Client: The target is a HicA family addiction module toxin: MAKARQVRAALERDGWRLVRQTGSHRLYRKGEMTAVFAFHDREDIGRPMMARIARQFGYTLEELRRMV

The starting antibody Fv, numbered sequentially along each chain, is: VH: EVQLVESGPALVKPTQTLTLTCSFSGFSLSSSGFAASWIRQPPGKALEWLALIDLFLGLDYITYSSSLKTRLTISKDTSKSQVVLTMTNMDPVDTATYYCARVSMVEETTQLYLDLWGRGTLVTVSS VL: QPVLTQPPSASGTPGQRVTISCSGSSSNIGRYGASWYQQVPGTAPKLLIYGNSERPSGVPDRFSGSKSATSASLAISGLQSEDEADYYCAANDGRNPNVLVFGGGTKLTVL

Predicted starting complex, target first:
Amino acid sequence: MAKARQVRAALERDGWRLVRQTGSHRLYRKGEMTAVFAFHDREDIGRPMMARIARQFGYTLEELRRMV
Amino acid sequence: EVQLVESGPALVKPTQTLTLTCSFSGFSLSSSGFAASWIRQPPGKALEWLALIDLFLGLDYITYSSSLKTRLTISKDTSKSQVVLTMTNMDPVDTATYYCARVSMVEETTQLYLDLWGRGTLVTVSS
Amino acid sequence: QPVLTQPPSASGTPGQRVTISCSGSSSNIGRYGASWYQQVPGTAPKLLIYGNSERPSGVPDRFSGSKSATSASLAISGLQSEDEADYYCAANDGRNPNVLVFGGGTKLTVL
């Protein structure tokens, strides 16, 4: 299990750039892809949610877990 | 148990907007999120994926077929347990059976698959 | 070029083993795997195989799936007359894994 802050930091290290934020909803861009990260930094991210985030941002679960 | 039923008009005139509704039953708090997809099949032809909406709590992710995305809108009405597809500027070539389906994911690989299908609804666009 | 390519037809006799291929790429099937669907004429498609080779409840074990670095294969052993149907593979798109792609389908005839 990881904190949302850690997952967000990993995505940013891999080149996702924040382009808009409204409250907890962060819109990211990398190349031609966009994805929304809508978690408060203190939230715990379990395996099912980690897998969903991975897919939406263009990763397998294994890839994202290695990045965090 | 989740069941999916498509509803909408059987006949549409060219240029009209098609609105299809997928009604889910058997929804519970323990299965509080799901993704849904629309697929169509012209008579005697292959399946064509149209759109996906991920309905997991706090996440609304939407994708469309790249060739049709300017004509498609997918949305949810959580109070009615419904997913709605709108397709603008209908043409006779859009005549097809339209299916909704529940989308599941293999967690490790993030493979998407369609584990439950509605029976489909035939939409004919007059010539 | 279609993203996932299936033979348009296949055939076999009762009791035979038949395979249906689905050619893709390392970026779709290789990375995410494939799923398979059976469509009996006049009915909705139904899931046969997901994951590497998983069968949902109610699918007989004579249906099996496998994949390689670029392709997937559906095998049907002990072929039966009720297996006459169209078979589709599907995968996540390689450029955007939030997009699904279907193969063109294979019409299986049981002779």

Consultant: All structures and binding effects here are computed, and none has been tested experimentally.

Client: What does VH M105I do?

Consultant: This CDR-H3 methionine rests against target A51, R52 and R55. The change is predicted to be harmful, and the model finds no reliable binding pose. A flexible, unbranched chain probably fits along this helix more easily than isoleucine does.

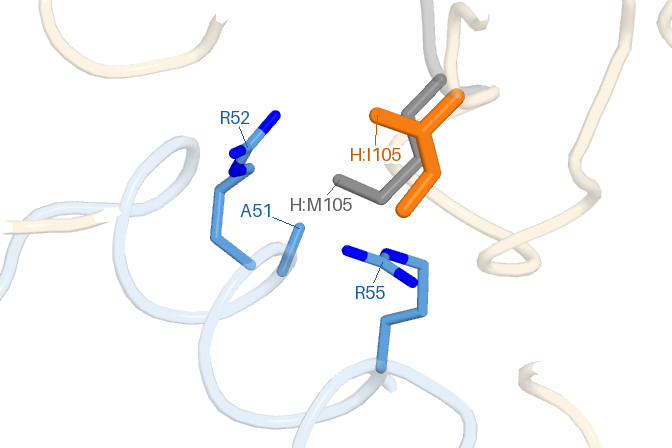
VH M105I beside target A51, R52 and R55, with the old side chain gray, the new one orange and target residues blue. These views use one predicted model apiece and draw its polar contacts as dashes; only those that persist from model to model count as bonds in the text.

Client: How about VH L112W + VL Y32S?

Consultant: VH L112 lies against target R55, while VL Y32 only grazes target G58 and T60. The pair ranks lower, with no dependable pose. Tryptophan may crowd the arginine, or serine may leave a gap, but this trial cannot separate them.

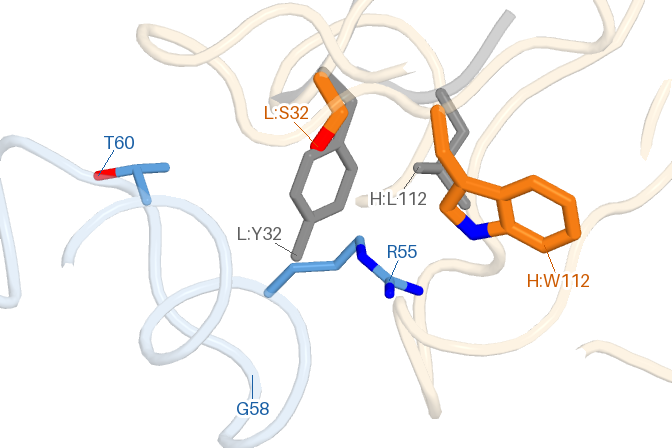
VH L112W + VL Y32S with target R55, G58 and T60.

Client: And VH F56Y?

Consultant: This CDR-H2 ring packs against target M49 and R52. Adding a hydroxyl is predicted to be harmless, with no gain. Tyrosine keeps both contacts, suggesting that the shared ring does the work. VH F56 stays.

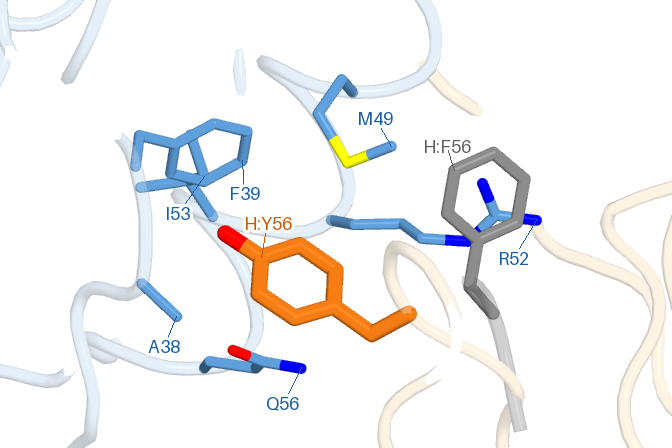
VH F56Y among target F39, M49, R52 and neighboring residues.

Client: What happens with VL Y32F?

Consultant: The tyrosine, in CDR-L1, skims target G58 and T60. With phenylalanine the antibody is far more likely to bind, by the model, and this becomes the working design. The ring now packs against target T60, perhaps settling closer without a hydroxyl that needs water or a partner. Elsewhere, VH E107 shifts its packing from target A51 to R47, VH M105 loses target R52, and VL N98 loses a hydrogen bond to target R55.

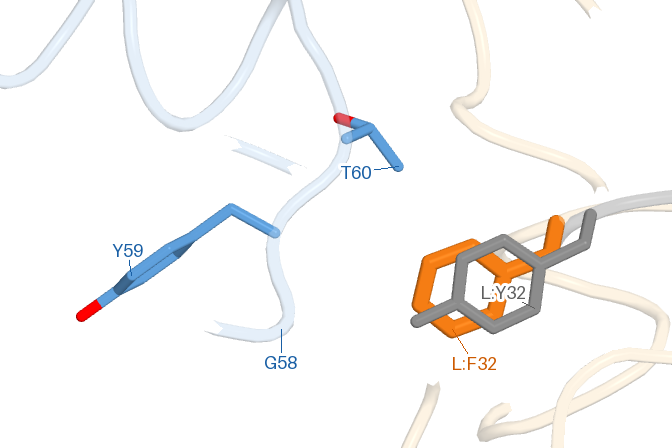
VL Y32F beside target G58, Y59 and T60.

Client: What about VH G33S?

Consultant: This CDR-H1 glycine just brushes target R52. The variant ranks about level with the working design. Serine makes no lasting contact, so it seems to offer the target nothing, and glycine stays.

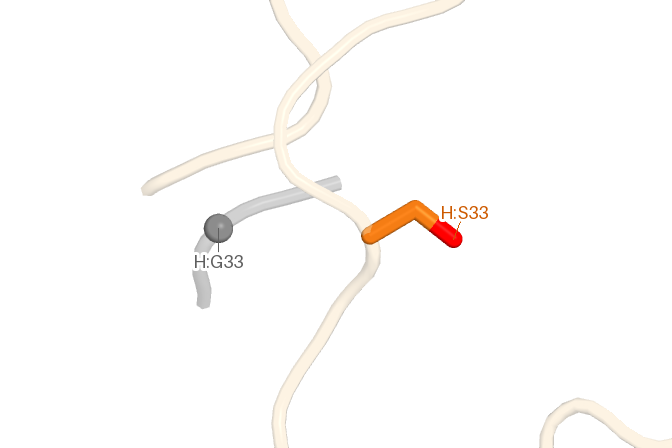
VH G33S, with the old binder laid onto the new pose and no target residue close enough to draw.

Client: How does VH D54W + L59Q fare?

Consultant: In CDR-H2, VH D54 forms salt bridges with target R52 and R55, and VH L59 touches target A38. Together the changes are predicted to be very harmful, leaving no trustworthy pose. Replacing an acid between two arginines with a bulky ring is a plausible cause, though glutamine could contribute.

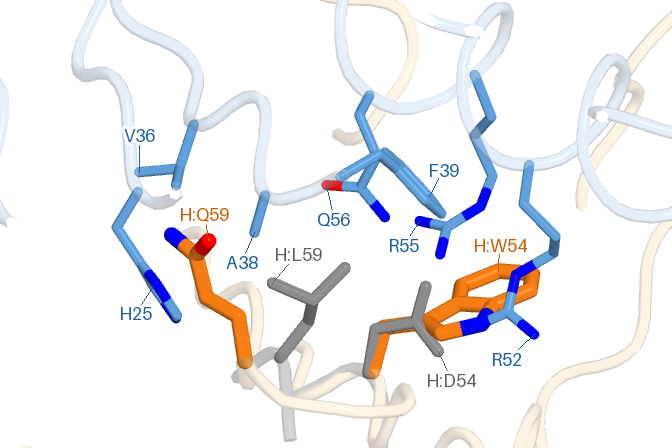
VH D54W + L59Q laid onto the earlier design's pose, near target A38, R52 and R55.

Client: What does VL N98V do?

Consultant: This CDR-L3 asparagine touches target Q56 and hydrogen-bonds to its backbone. Valine ranks higher and joins the working design. It keeps the packing against target Q56 without the hydrogen bond. That bond may have barely repaid the cost of taking an amide out of water, whereas valine buries easily.

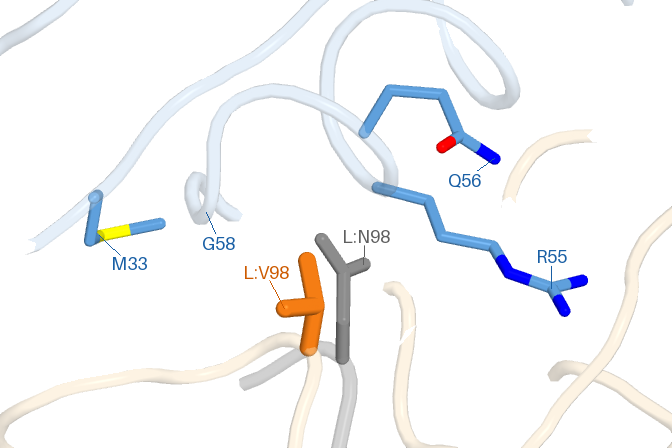
VL N98V with target M33, R55, Q56 and G58.

Client: And VH A35E + T110V?

Consultant: VH A35 has no stable target contact. VH T110, in CDR-H3, nestles against target A54, R55 and T60 and hydrogen-bonds to the backbone of target Y59. The pair ranks far lower. Glutamate gains salt bridges to target R52 and R55, while valine touches target R55, T60 and L61 but lacks the hydrogen bond. That loss may outweigh the new bridges, though the pair alone cannot show it.

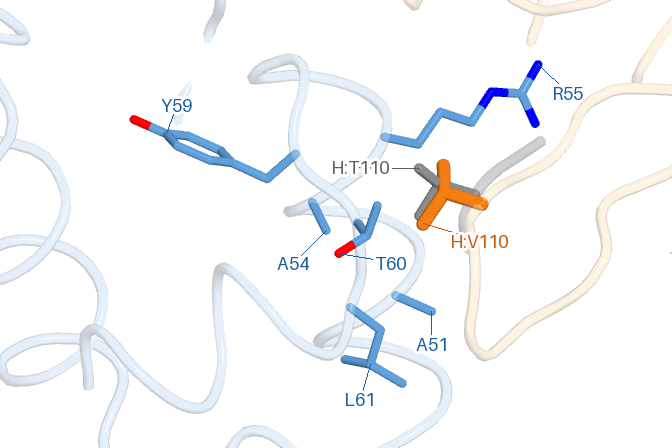
VH T110V among target A54, R55, Y59, T60 and L61.

Client: What about VH D54E + VL F32W?

Consultant: VH D54 bridges target R52 and R55 and hydrogen-bonds to target Q56, while VL F32 sits on target T60. By the model, this variant is much less likely to bind. Glutamate keeps both bridges but loses the hydrogen bond, and tryptophan moves onto target G58 and Y59. VH F56, L57 and Y61 all pick up target F37. Either larger side chain could be pushing the interface out of position.

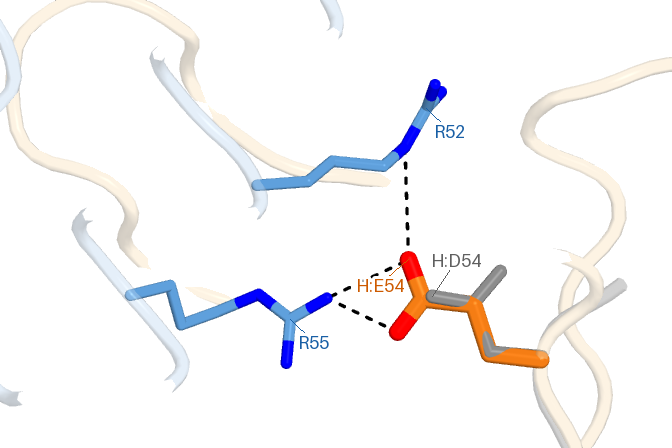
VH D54E near target R52 and R55, with the old binder laid onto the new pose.

Client: What does VH A35E do alone?

Consultant: The CDR-H1 alanine makes no consistent contact. Replacing it is predicted to be harmless but no improvement, so it is not kept here. Glutamate forms a salt bridge with target R55, whose benefit may be offset by the cost of partly burying a charge.

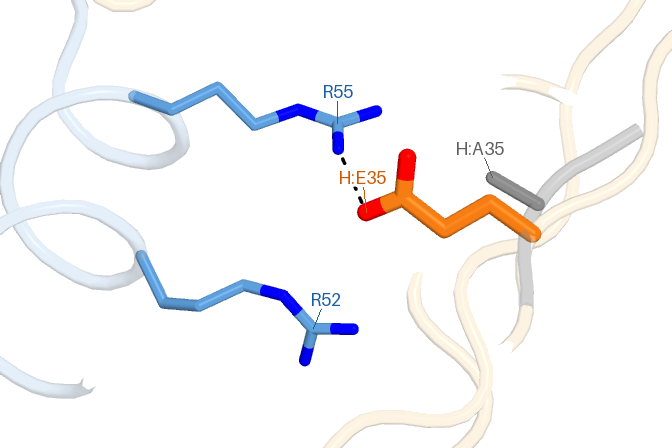
VH A35E beside target R52 and R55.

Client: And VH T110V alone?

Consultant: Threonine contacts target A54, R55 and T60 and bonds to the target Y59 backbone. The change is predicted to be severely harmful, enough to account for the earlier pair's result. Valine has nearly the same shape, keeps the packing and adds target L61, but has no hydroxyl. The missing hydrogen bond is the likely cause, as it may leave a buried backbone group without a partner.

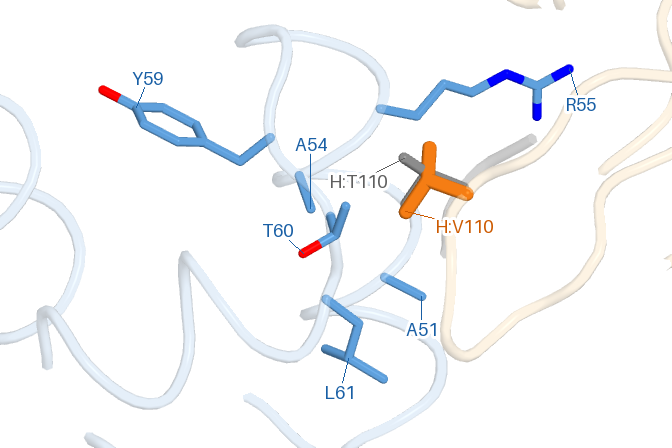
VH T110V with target A54, R55, Y59, T60 and L61.

Client: How about VH L57I + L59H?

Consultant: In the working design, VH L57 leans on target F39 and VH L59 on target H25. This variant ranks lower. Isoleucine holds no steady contact, and histidine lies against target V36 instead. The leucines may suit those rings better, though neither change is isolated.

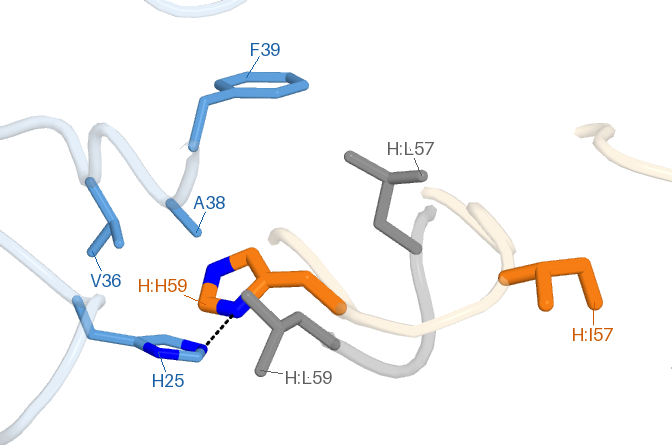
VH L57I + L59H near target H25, V36, A38 and F39.

Client: What happens with VH S32D?

Consultant: This CDR-H1 serine makes no persistent contact. The change is predicted to be neutral and is left out. Aspartate only grazes target R52, and VH L59 loses target H25. An acid merely near an arginine apparently adds little.

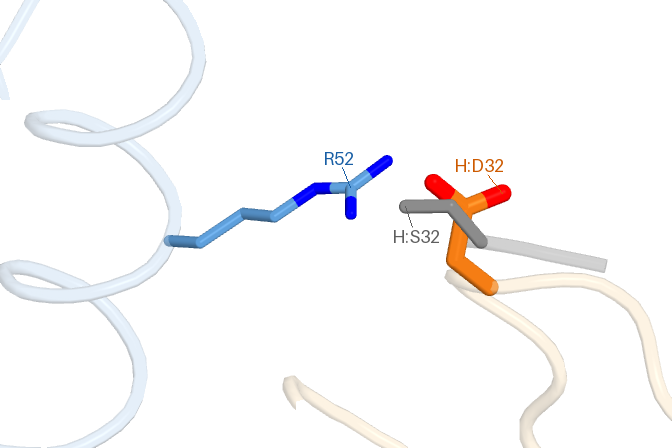
VH S32D near target R52.

Client: And VH A35E + L55P?

Consultant: VH A35 has no regular contact, and VH L55, in CDR-H2, lightly touches target R52. The pair is predicted to be helpful, and both enter the working design. Glutamate bridges to target R55, proline still only brushes target R52, and VH M105 regains its packing on that arginine. Since glutamate alone made no difference, proline seems to matter, by itself or in combination. Its own contacts do not explain the gain, but it may stiffen the loop carrying VH D54 and F56.

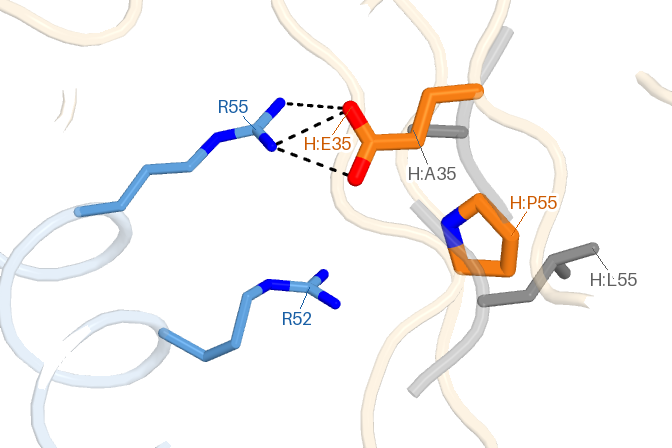
VH A35E + L55P beside target R52 and R55.

Client: What does VL R31Y do?

Consultant: This CDR-L1 arginine forms a salt bridge with target E63 and a hydrogen bond to the target G58 backbone. The variant ranks much lower and is dropped. Tyrosine packs against target T60 and E63 and hydrogen-bonds to the latter, but both original bonds are gone. VL F32 loses target T60, and VL P97 loses target M33 and G58, despite new contacts from VL R95 and N96. Tyrosine probably both forfeits the charge pairing and displaces the neighboring ring.

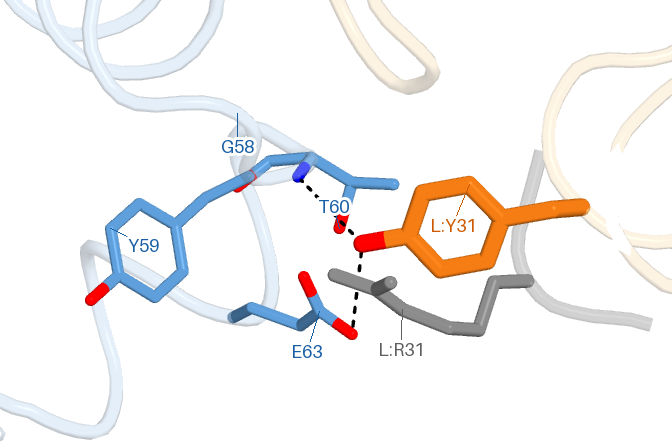
VL R31Y with target G58, Y59, T60 and E63.

Client: Which design comes out best?

Consultant: The one carrying VH A35E + L55P and VL Y32F + N98V. It ranks far above the start and has a confidently predicted interface: VH: EVQLVESGPALVKPTQTLTLTCSFSGFSLSSSGFEASWIRQPPGKALEWLALIDPFLGLDYITYSSSLKTRLTISKDTSKSQVVLTMTNMDPVDTATYYCARVSMVEETTQLYLDLWGRGTLVTVSS VL: QPVLTQPPSASGTPGQRVTISCSGSSSNIGRFGASWYQQVPGTAPKLLIYGNSERPSGVPDRFSGSKSATSASLAISGLQSEDEADYYCAANDGRNPVVLVFGGGTKLTVL

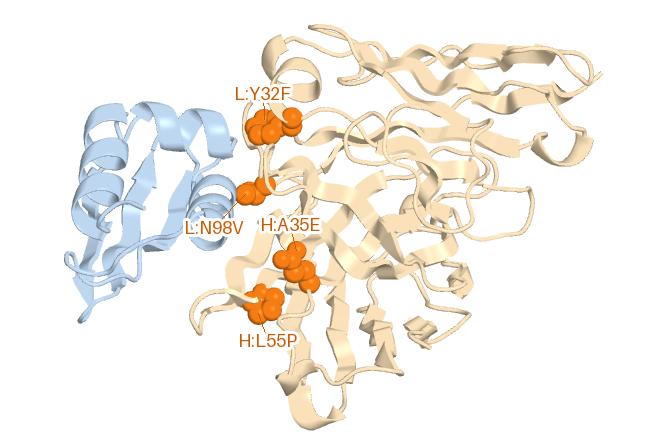
The whole final complex, with the target pale blue, the binder pale orange and side chains that differ from the start as orange spheres.

Client: So what does this target want from a binder?

Consultant: The predictions favor acids facing its arginine-rich helix. VH D54 pairs with target R52 and R55, VH E35 with target R55, and VH E107 and E108 with target R47, although extra acids alone bring no gain. Around them, the model prefers well-fitted nonpolar groups: methionine at VH 105, phenylalanine or tyrosine at VH 56, and valine at VL 98. Leucines at VH 57, 59 and 112 are worth keeping, though they were only replaced in pairs, and proline at VH 55 is favored alongside VH E35.

Along the target's G58 to E63 stretch, the predictions favor the hydroxyl of VH T110 for the backbone, phenylalanine at VL 32 against target T60, and arginine at VL 31 for target E63. They argue against trading that threonine or arginine for more packing, against isoleucine at VH 105 and, less certainly, against larger side chains at VH 54 or tryptophan at VL 32.